Substitutions in a nanobody designed against FlgC

The target is FlgC, a rod protein of the bacterial flagellar basal body: MSFLTGMEVAASGLSAQRTRLDVTASNLANAETTRTAEGGPYQRRQVIFEARRAEDFGRQLDGAVRRVDVSDIEVDAVTPGRLVYDPGHPDADLEGYVQMPNVDVVEEMTEMVMASRSYEANATSFETLKNMAQRALSIG

The starting nanobody is: QVQLVESGGGLVQPRGSLRLSCAASGFTSNNYVVSWYRQAPGKEREMVSTILVAVGVINYSDSVKGRFTISRDNAKNTVYLHMNSLKPEDTAVYYCNAFDGASYPWGQGTQVTVSS

A model of the two together, with the target as the first chain:
């Protein structure tokens, strides 16, 4: 495995975790958005990941070396949000309840912390491999 | 043991500005989210702004967007809430909170009063 393939795997991890952070940030920003342009409350988004085989010099490497790609960002239209009693709210129903987004703040923050840790691990790996490649070239 | 200390609250005139500080200690890394919340009398505590300290991913509630800015100084382990264009409805006790995946400590709160 070359340094370039290792750097590609780390870079794919950085990109995937950054997308995860951005989606989580959007969910948090809309955790109390009870009315969207489409009508009804904001519905949380989730990132769908796909592992793909890494290649070195035009050859696929067998299963032990994988990169991570974002395959999709999906809307969760199934999980209901909380109902909150607030009869004065402009989005309250006839019984005085407001349908909140299906965003759980603690779960989203947990995702952010996990993604941040993974991002830092991938950044460290990338920098280590880059430094090793630079040292190898400068010796010659 | 994680600890948070808020400071910077006070009395301010409408359209004035104020800077709140949340000093954090006891974290072993920057992989945590700091959040500012506020609670007005008779109301539930509401989120105002968040920042993921390690990467700088920031969020604001709609009620403060464009008027408040959250920032960090990692050398001092401090998060700031810069509040501009203050309105009487911003009057509340402001709390900071941190979350690192395991613990969820709160500060003691700092009072912000915007005169009517």
């Amino acid at each position: 495995m070359s340094f370039l393939t290792g750097m590609e795997v780390a870079a794919s991890g950085l990109s995937a975790q950054r997308t995860r952070l951005d989606v989580t940030a959007s969910n948090l920003a809309n955790a109390e958005t009870t009315r969207t342009a489409e009508g009804g409350p904001y519905q949380r988004r989730q990132v769908i990941f796909e592992a793909r085989r890494a290649e070195d010099f035009g050859r696929q490497l067998d299963g032990a070396v994988r990169r991570v790609d974002v395959s999709d960002i999906e809307v969760d239209a199934v999980t209901p949000g909380r109902l909150v009693y607030d009869p004065g709210h402009p989005d309250a129903d006839l019984e005085g309840y407001v349908q909140m987004p299906n965003v759980d703040v603690v779960e989203e923050m947990t995702e952010m912390v996990m993604a941040s840790r993974s991002y830092e691990a991938n950044a460290t790996s990338f920098e280590t491999l880059k430094n090793m490649a630079q040292r190898a070239l400068s010796i010659g | 043991q994680v600890q948070l200390v808020e400071s910077g609250g006070g009395l301010v005139q409408p359209r004035g500005s104020l800077r709140l500080s949340c000093a954090a200690s006891g974290f072993t890394s920057n992989n945590y989210v700091v959040s500012w919340y506020r609670q007005a009398p008779g109301k539930e505590r509401e989120m105002v702004s968040t920042i993921l300290v390690a990467v700088g991913v920031i969020n604001y509630s709609d009620s403060v967007k464009g008027r408040f800015t959250i920032s960090r100084d990692n050398a001092k382990n401090t998060v700031y809430l810069h509040m501009n264009s203050l309105k009487p409805e911003d009057t509340a006790v402001y709390y900071c909170n941190a979350f690192d995946g395991a613990s969820y400590p709160w500060g003691q709160g700092t009072q912000v009063t915007v005169s009517s």

Residues are numbered sequentially along each chain. All structures and outcomes here are computed predictions, not measurements.

The nanobody sits against a largely helical surface. In CDR1, Asn31 hydrogen-bonds to target Ser116 and Glu120. Binder Val33, Leu52 and Val57 gather around target Met112, while Leu52 and Val55 touch target Leu21. In CDR3, Phe99 rests on target Met109 and Thr110, and framework Met47 meets target Val105.

1. The first candidate carries Asn59→Ile in CDR2, where the asparagine only grazes target Ala25, Leu28 and Ala29. The modelled interface improves, and this becomes the running best. Isoleucine packs against all three and target Met112, although binder Met47 leaves target Val105. A nonpolar side chain probably suits this patch, which offers an amide few partners.

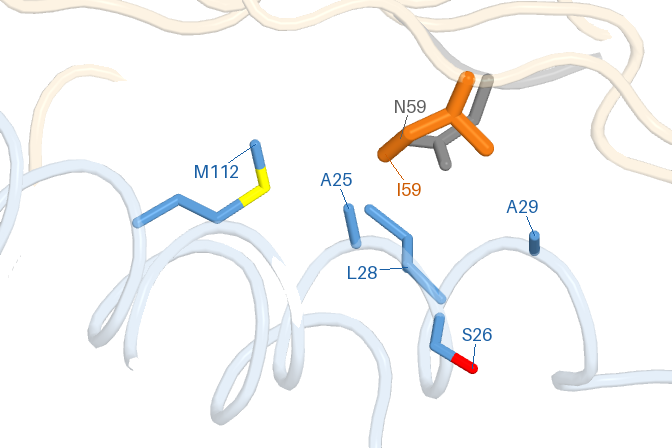
Asn59→Ile near target Ala25, Leu28, Ala29 and Met112, with the old side chain gray, the new one orange and target residues blue. Throughout, dashed lines are the polar contacts of just the one model drawn; some don't hold up in repeat predictions, and the text doesn't count them.

2. Asp100→Tyr changes a CDR3 residue whose backbone hydrogen-bonds to target Arg117. Predicted affinity is far lower, and aspartate stays. No reliable pose emerges. A backbone bond could survive a side-chain change, so the contacts leave the loss unexplained.

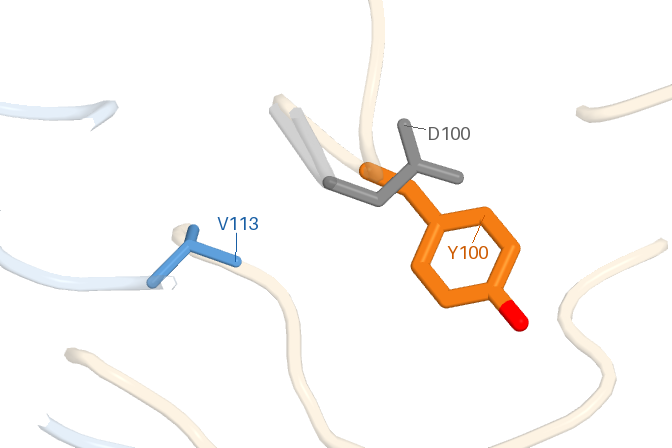
Asp100→Tyr near target Val113, overlaid on the earlier pose.

3. Thr50→Ser removes a methyl group from a CDR2 residue that brushes target Leu28. The modelled interface deteriorates sharply, so threonine is kept. The binder cannot be placed with confidence. So light a contact hardly explains this, though threonine's branching may support the underlying strand.

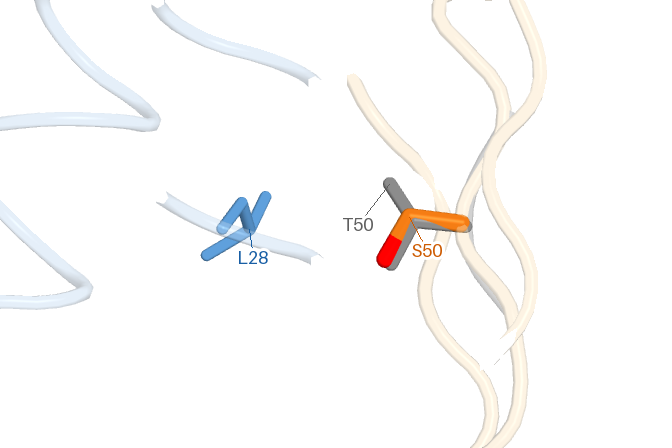
Thr50→Ser beside target Leu28, overlaid on the earlier pose.

4. This candidate combines Val55→Thr and Ile59→Asn in CDR2. Valine lies against target Ser116 and Tyr119, and isoleucine against Ala25, Leu28, Ala29 and Met112. Predicted affinity is lower, and neither is adopted. Threonine only skims the target, while asparagine keeps just Leu28 and Ala29. Both add polarity and lose packing, so either could be responsible.

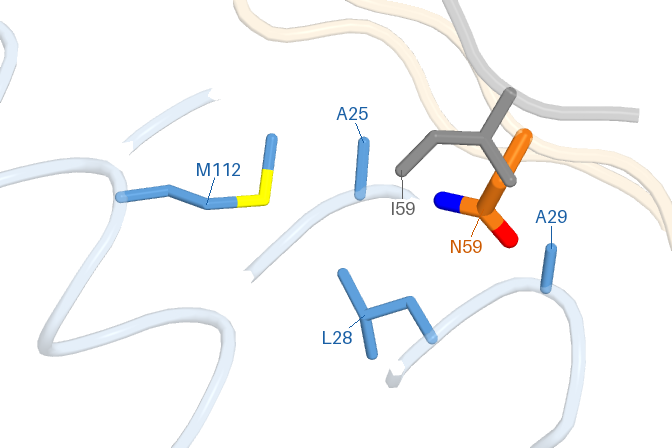
Ile59→Asn with target Ala25, Leu28, Ala29 and Met112.

5. Val55→Leu lengthens the CDR2 side chain touching target Ser116 and Tyr119. The modelled interface improves, giving a new running best. Leucine lies against Tyr119, and binder Val33 gains contact with target Met109 and Met112. The longer hydrocarbon may fit the aromatic ring better and help seat the neighbouring loop.

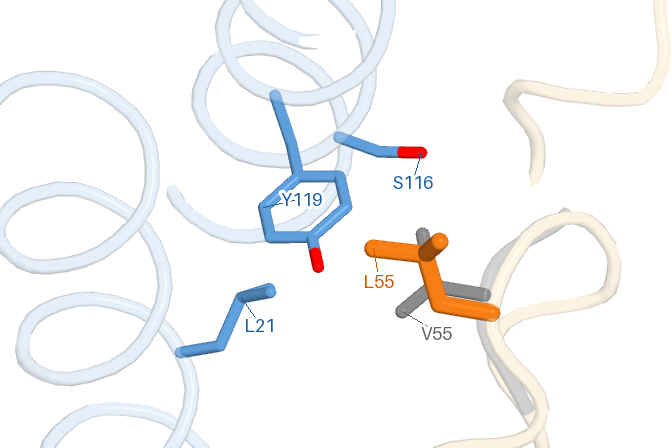
Val55→Leu with target Leu21, Ser116 and Tyr119.

6. Tyr104→Ile replaces a CDR3 ring resting on target Val106. Predicted affinity is essentially unchanged, and tyrosine remains. Isoleucine finds no lasting contact, while framework Lys43 and Glu44 form salt bridges with target Asp86 and Arg82. Either the ring contributes little or gains elsewhere offset its loss.

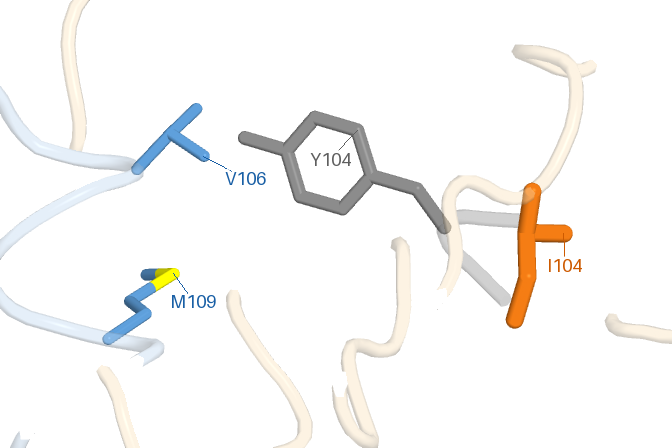
Tyr104→Ile near target Val106 and Met109.

7. Asn31→Phe and Ser35→Met both alter CDR1. Asparagine hydrogen-bonds to target Ser116 and Glu120 and lies against Arg117, while serine grazes Met109. Predicted affinity is much lower, and the pair is dropped. No dependable pose is found. Phenylalanine cannot make the amide's hydrogen bonds, but crowding by methionine could also contribute.

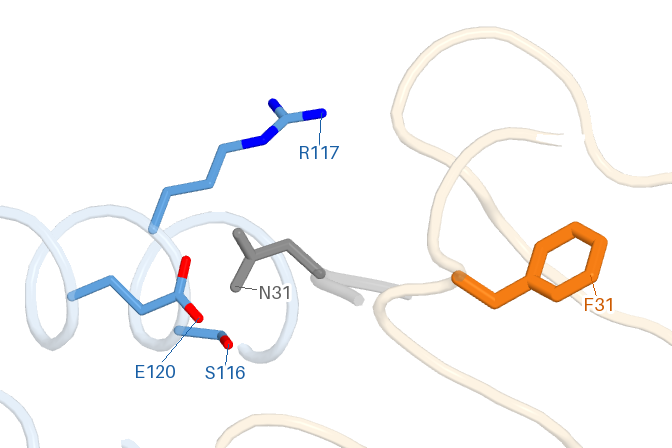
Asn31→Phe near target Ser116, Arg117 and Glu120, overlaid on the earlier pose.

8. Asn31→Tyr comes with Val33→Trp, also in CDR1. The asparagine bonds to target Ser116 and Glu120, and the valine nestles against Met109 and Met112. The modelled interface deteriorates severely, so the running best stands. The placement is uncertain. Two large rings may not fit where compact residues sat, though their effects cannot be separated.

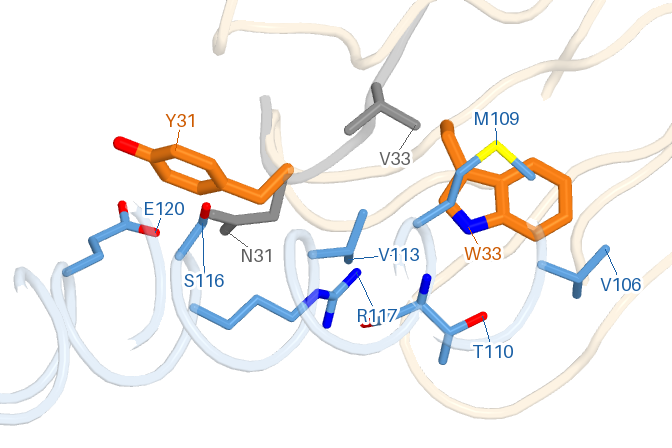
Asn31→Tyr and Val33→Trp with target Met109, Ser116, Arg117 and Glu120.

9. Ser29→Asp changes a CDR1 residue with no regular target contact, alongside Ile59→Asn at the target patch of Ala25, Leu28, Ala29 and Met112. Predicted affinity is lower, and the candidate is set aside. The binder shifts, bringing Asn59 to target Val105 and breaking the bond from binder Asn31 to target Glu120. Asp29 forms a salt bridge with target Arg117 but also approaches the like-charged Glu120. Losing isoleucine is a plausible cause, given candidate 1.

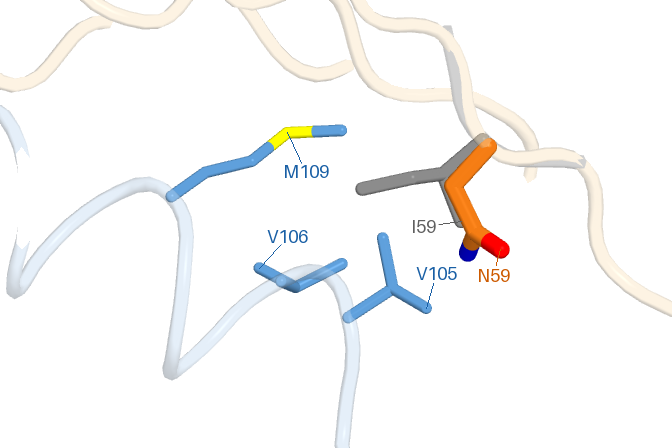
Ile59→Asn with target Val105, Val106 and Met109, the earlier binder overlaid on the new pose.

10. Asn31→Gly in CDR1 accompanies Phe99→Trp in CDR3. Asparagine bonds to target Ser116 and Glu120, while phenylalanine covers Met109 and Thr110. The modelled interface deteriorates greatly, and both original residues stay. No convincing pose results. Glycine removes the hydrogen-bonding side chain and tryptophan needs more room, and either might unseat the binder.

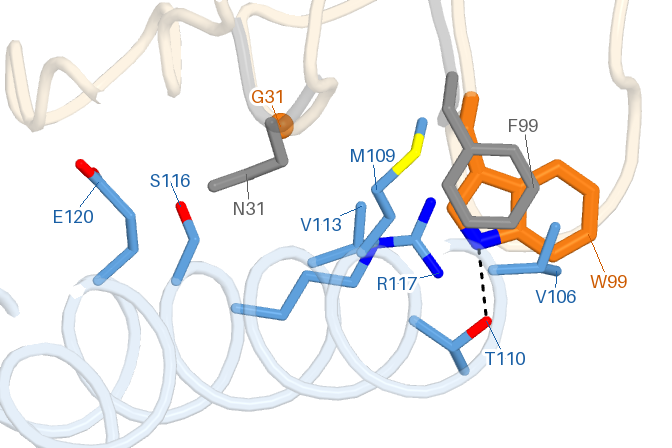
Asn31→Gly and Phe99→Trp with target Met109, Thr110, Ser116 and Glu120.

11. Ser29→Asp is now paired with Gly101→Leu in CDR3. The serine has no stable contact, and the glycine just reaches target Val113. Predicted affinity is higher, and both enter the running best. Leucine packs against target Thr110, Val113 and Met114, and binder Phe99 gains target Val106, whereas Asp29 only brushes target Arg117. Covering more nonpolar surface is the likely benefit, although neither substitution is tested alone.

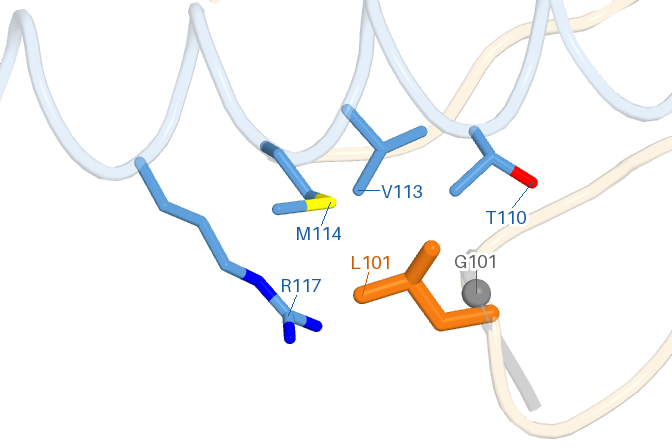
Gly101→Leu with target Thr110, Val113, Met114 and Arg117.

12. Asn31→Thr puts a shorter polar residue in place of the CDR1 amide that bonds to target Ser116 and Glu120. The modelled interface deteriorates, so asparagine is retained. Threonine bonds to target Arg117 instead, and binder Val33 loses target Met109 and Met112. This single change suggests that the amide's reach and geometry matter beyond its polarity.

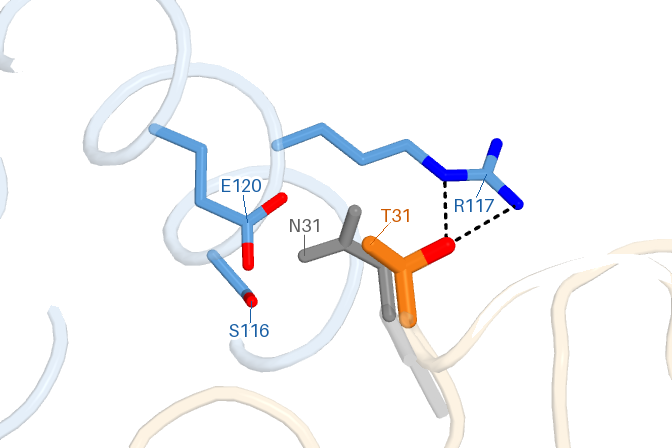
Asn31→Thr with target Ser116, Arg117 and Glu120.

13. Asp29→Pro replaces a CDR1 residue in light contact with target Arg117. Predicted affinity is lower, and aspartate stays. Proline makes no lasting contact, and binder Asn31 loses its bond to target Glu120 and its packing on Ser116. Proline's constrained backbone may distort the loop that presents Asn31.

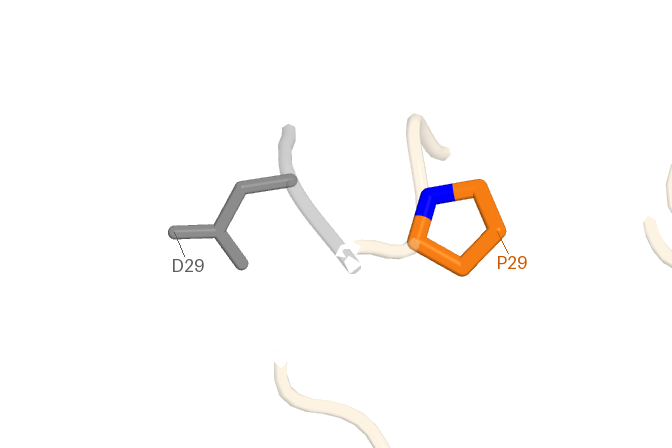
Asp29→Pro, with the earlier binder overlaid on the new pose and no target residue near enough to draw.

14. Leu52→Ser shrinks a CDR2 side chain that lies against target Met112 and Ser116. The modelled interface deteriorates markedly, and leucine is kept. Serine makes only glancing contact with Met112. A small polar group probably leaves a gap in the middle of the packed surface.

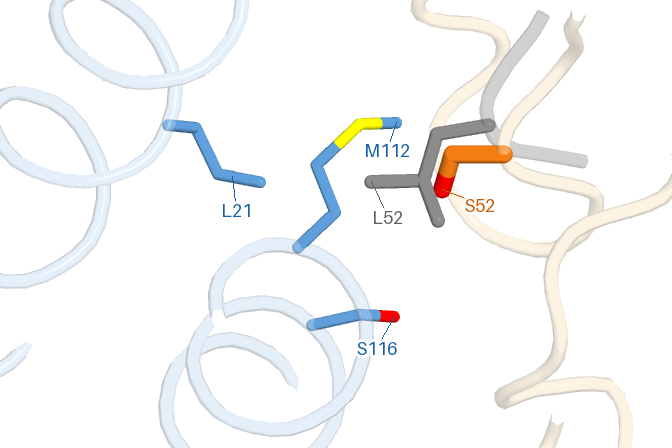
Leu52→Ser with target Leu21, Met112 and Ser116.

15. Ser35→Thr adds a methyl group to a CDR1 residue that grazes target Met109. Predicted affinity holds about level, and the running best keeps serine. Threonine touches Met109 just as lightly, while binder Val57 and Ile59 lose target Met112. The methyl seems to be tolerated without adding useful packing.

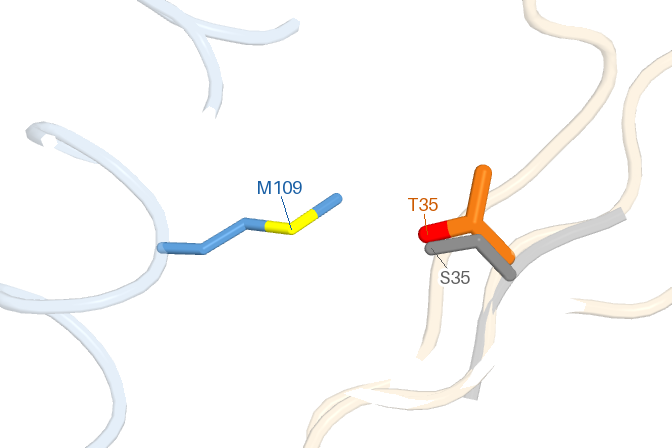
Ser35→Thr beside target Met109.

16. Leu52→Ile exchanges the CDR2 leucine on target Met112 and Ser116 for its isomer. Predicted affinity is far lower, and the substitution is discarded. Isoleucine keeps Met112 but loses Ser116. Binder Asn31 and Val57 also lose packing, and new framework contacts do not compensate. Branching nearer the backbone apparently fits poorly, so shape seems to matter here as well as hydrophobicity.

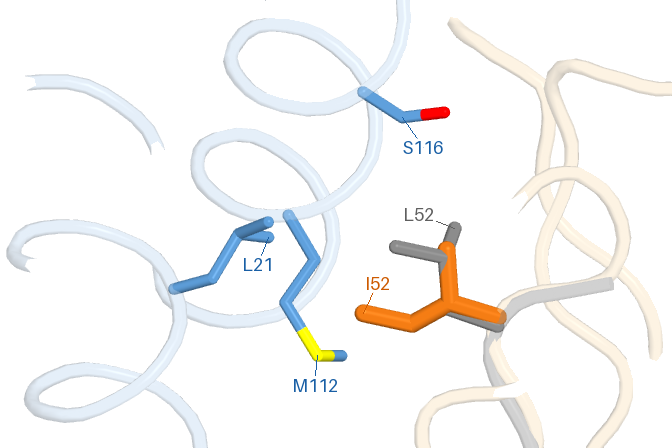
Leu52→Ile with target Leu21, Met112 and Ser116.

17. Phe99→Leu replaces the CDR3 ring spanning target Val106, Met109, Thr110 and Val113. The modelled interface is about as good as before, and phenylalanine remains. Leucine keeps only Met109, but binder Tyr37 and Met47 gain packing and Asp29 forms a salt bridge with target Arg117. These gains may balance the smaller footprint.

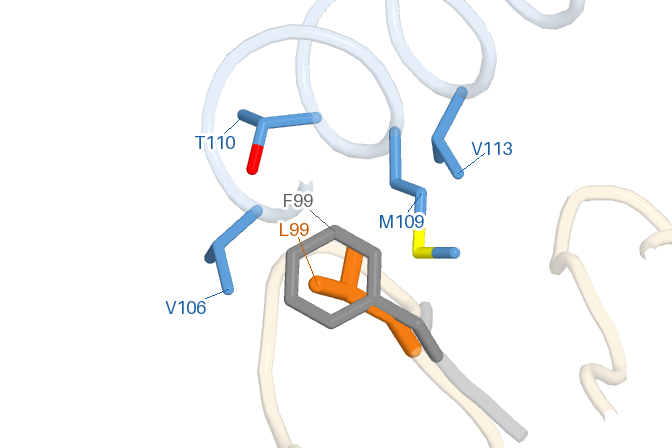
Phe99→Leu with target Val106, Met109, Thr110 and Val113.

The best design overall is candidate 11, carrying Ser29→Asp, Val55→Leu, Asn59→Ile and Gly101→Leu. Its predicted affinity is far higher than that of the start, with moderate confidence in the modelled interface.

Its sequence is: QVQLVESGGGLVQPRGSLRLSCAASGFTDNNYVVSWYRQAPGKEREMVSTILVALGVIIYSDSVKGRFTISRDNAKNTVYLHMNSLKPEDTAVYYCNAFDLASYPWGQGTQVTVSS

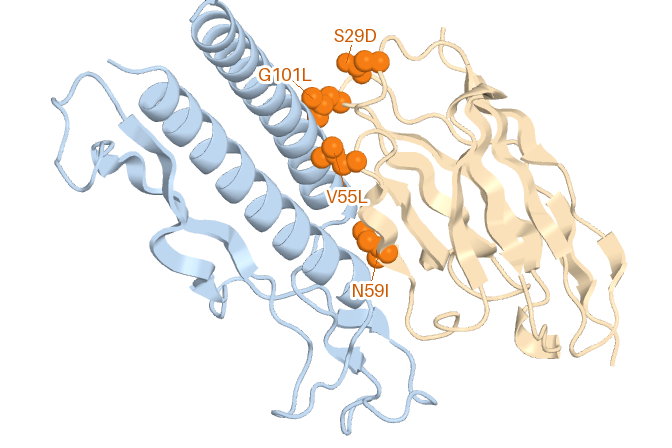
The final complex, with the target pale blue, the binder pale orange and the side chains that differ from the start as orange spheres.

Against FlgC, the predictions favor well-fitted nonpolar packing beside a precise polar contact. Binder Val33, Leu52 and Val57 surround target Met112, with leucine preferred at 52 over both serine and its own isomer. Ile59 covers target Ala25, Leu28 and Ala29, Leu55 meets target Tyr119, and Leu101 lies on target Thr110, Val113 and Met114. Phe99 covers target Met109 and its neighbours, though leucine serves about equally. At binder position 31, asparagine is favored for bonding to target Ser116 and Glu120.

The predictions also favor keeping binder Thr50 and Asp100, for reasons the contacts do not reveal. They argue against asparagine at 59, proline at 29 and, less certainly because they came in paired substitutions, large rings at 31 and 33.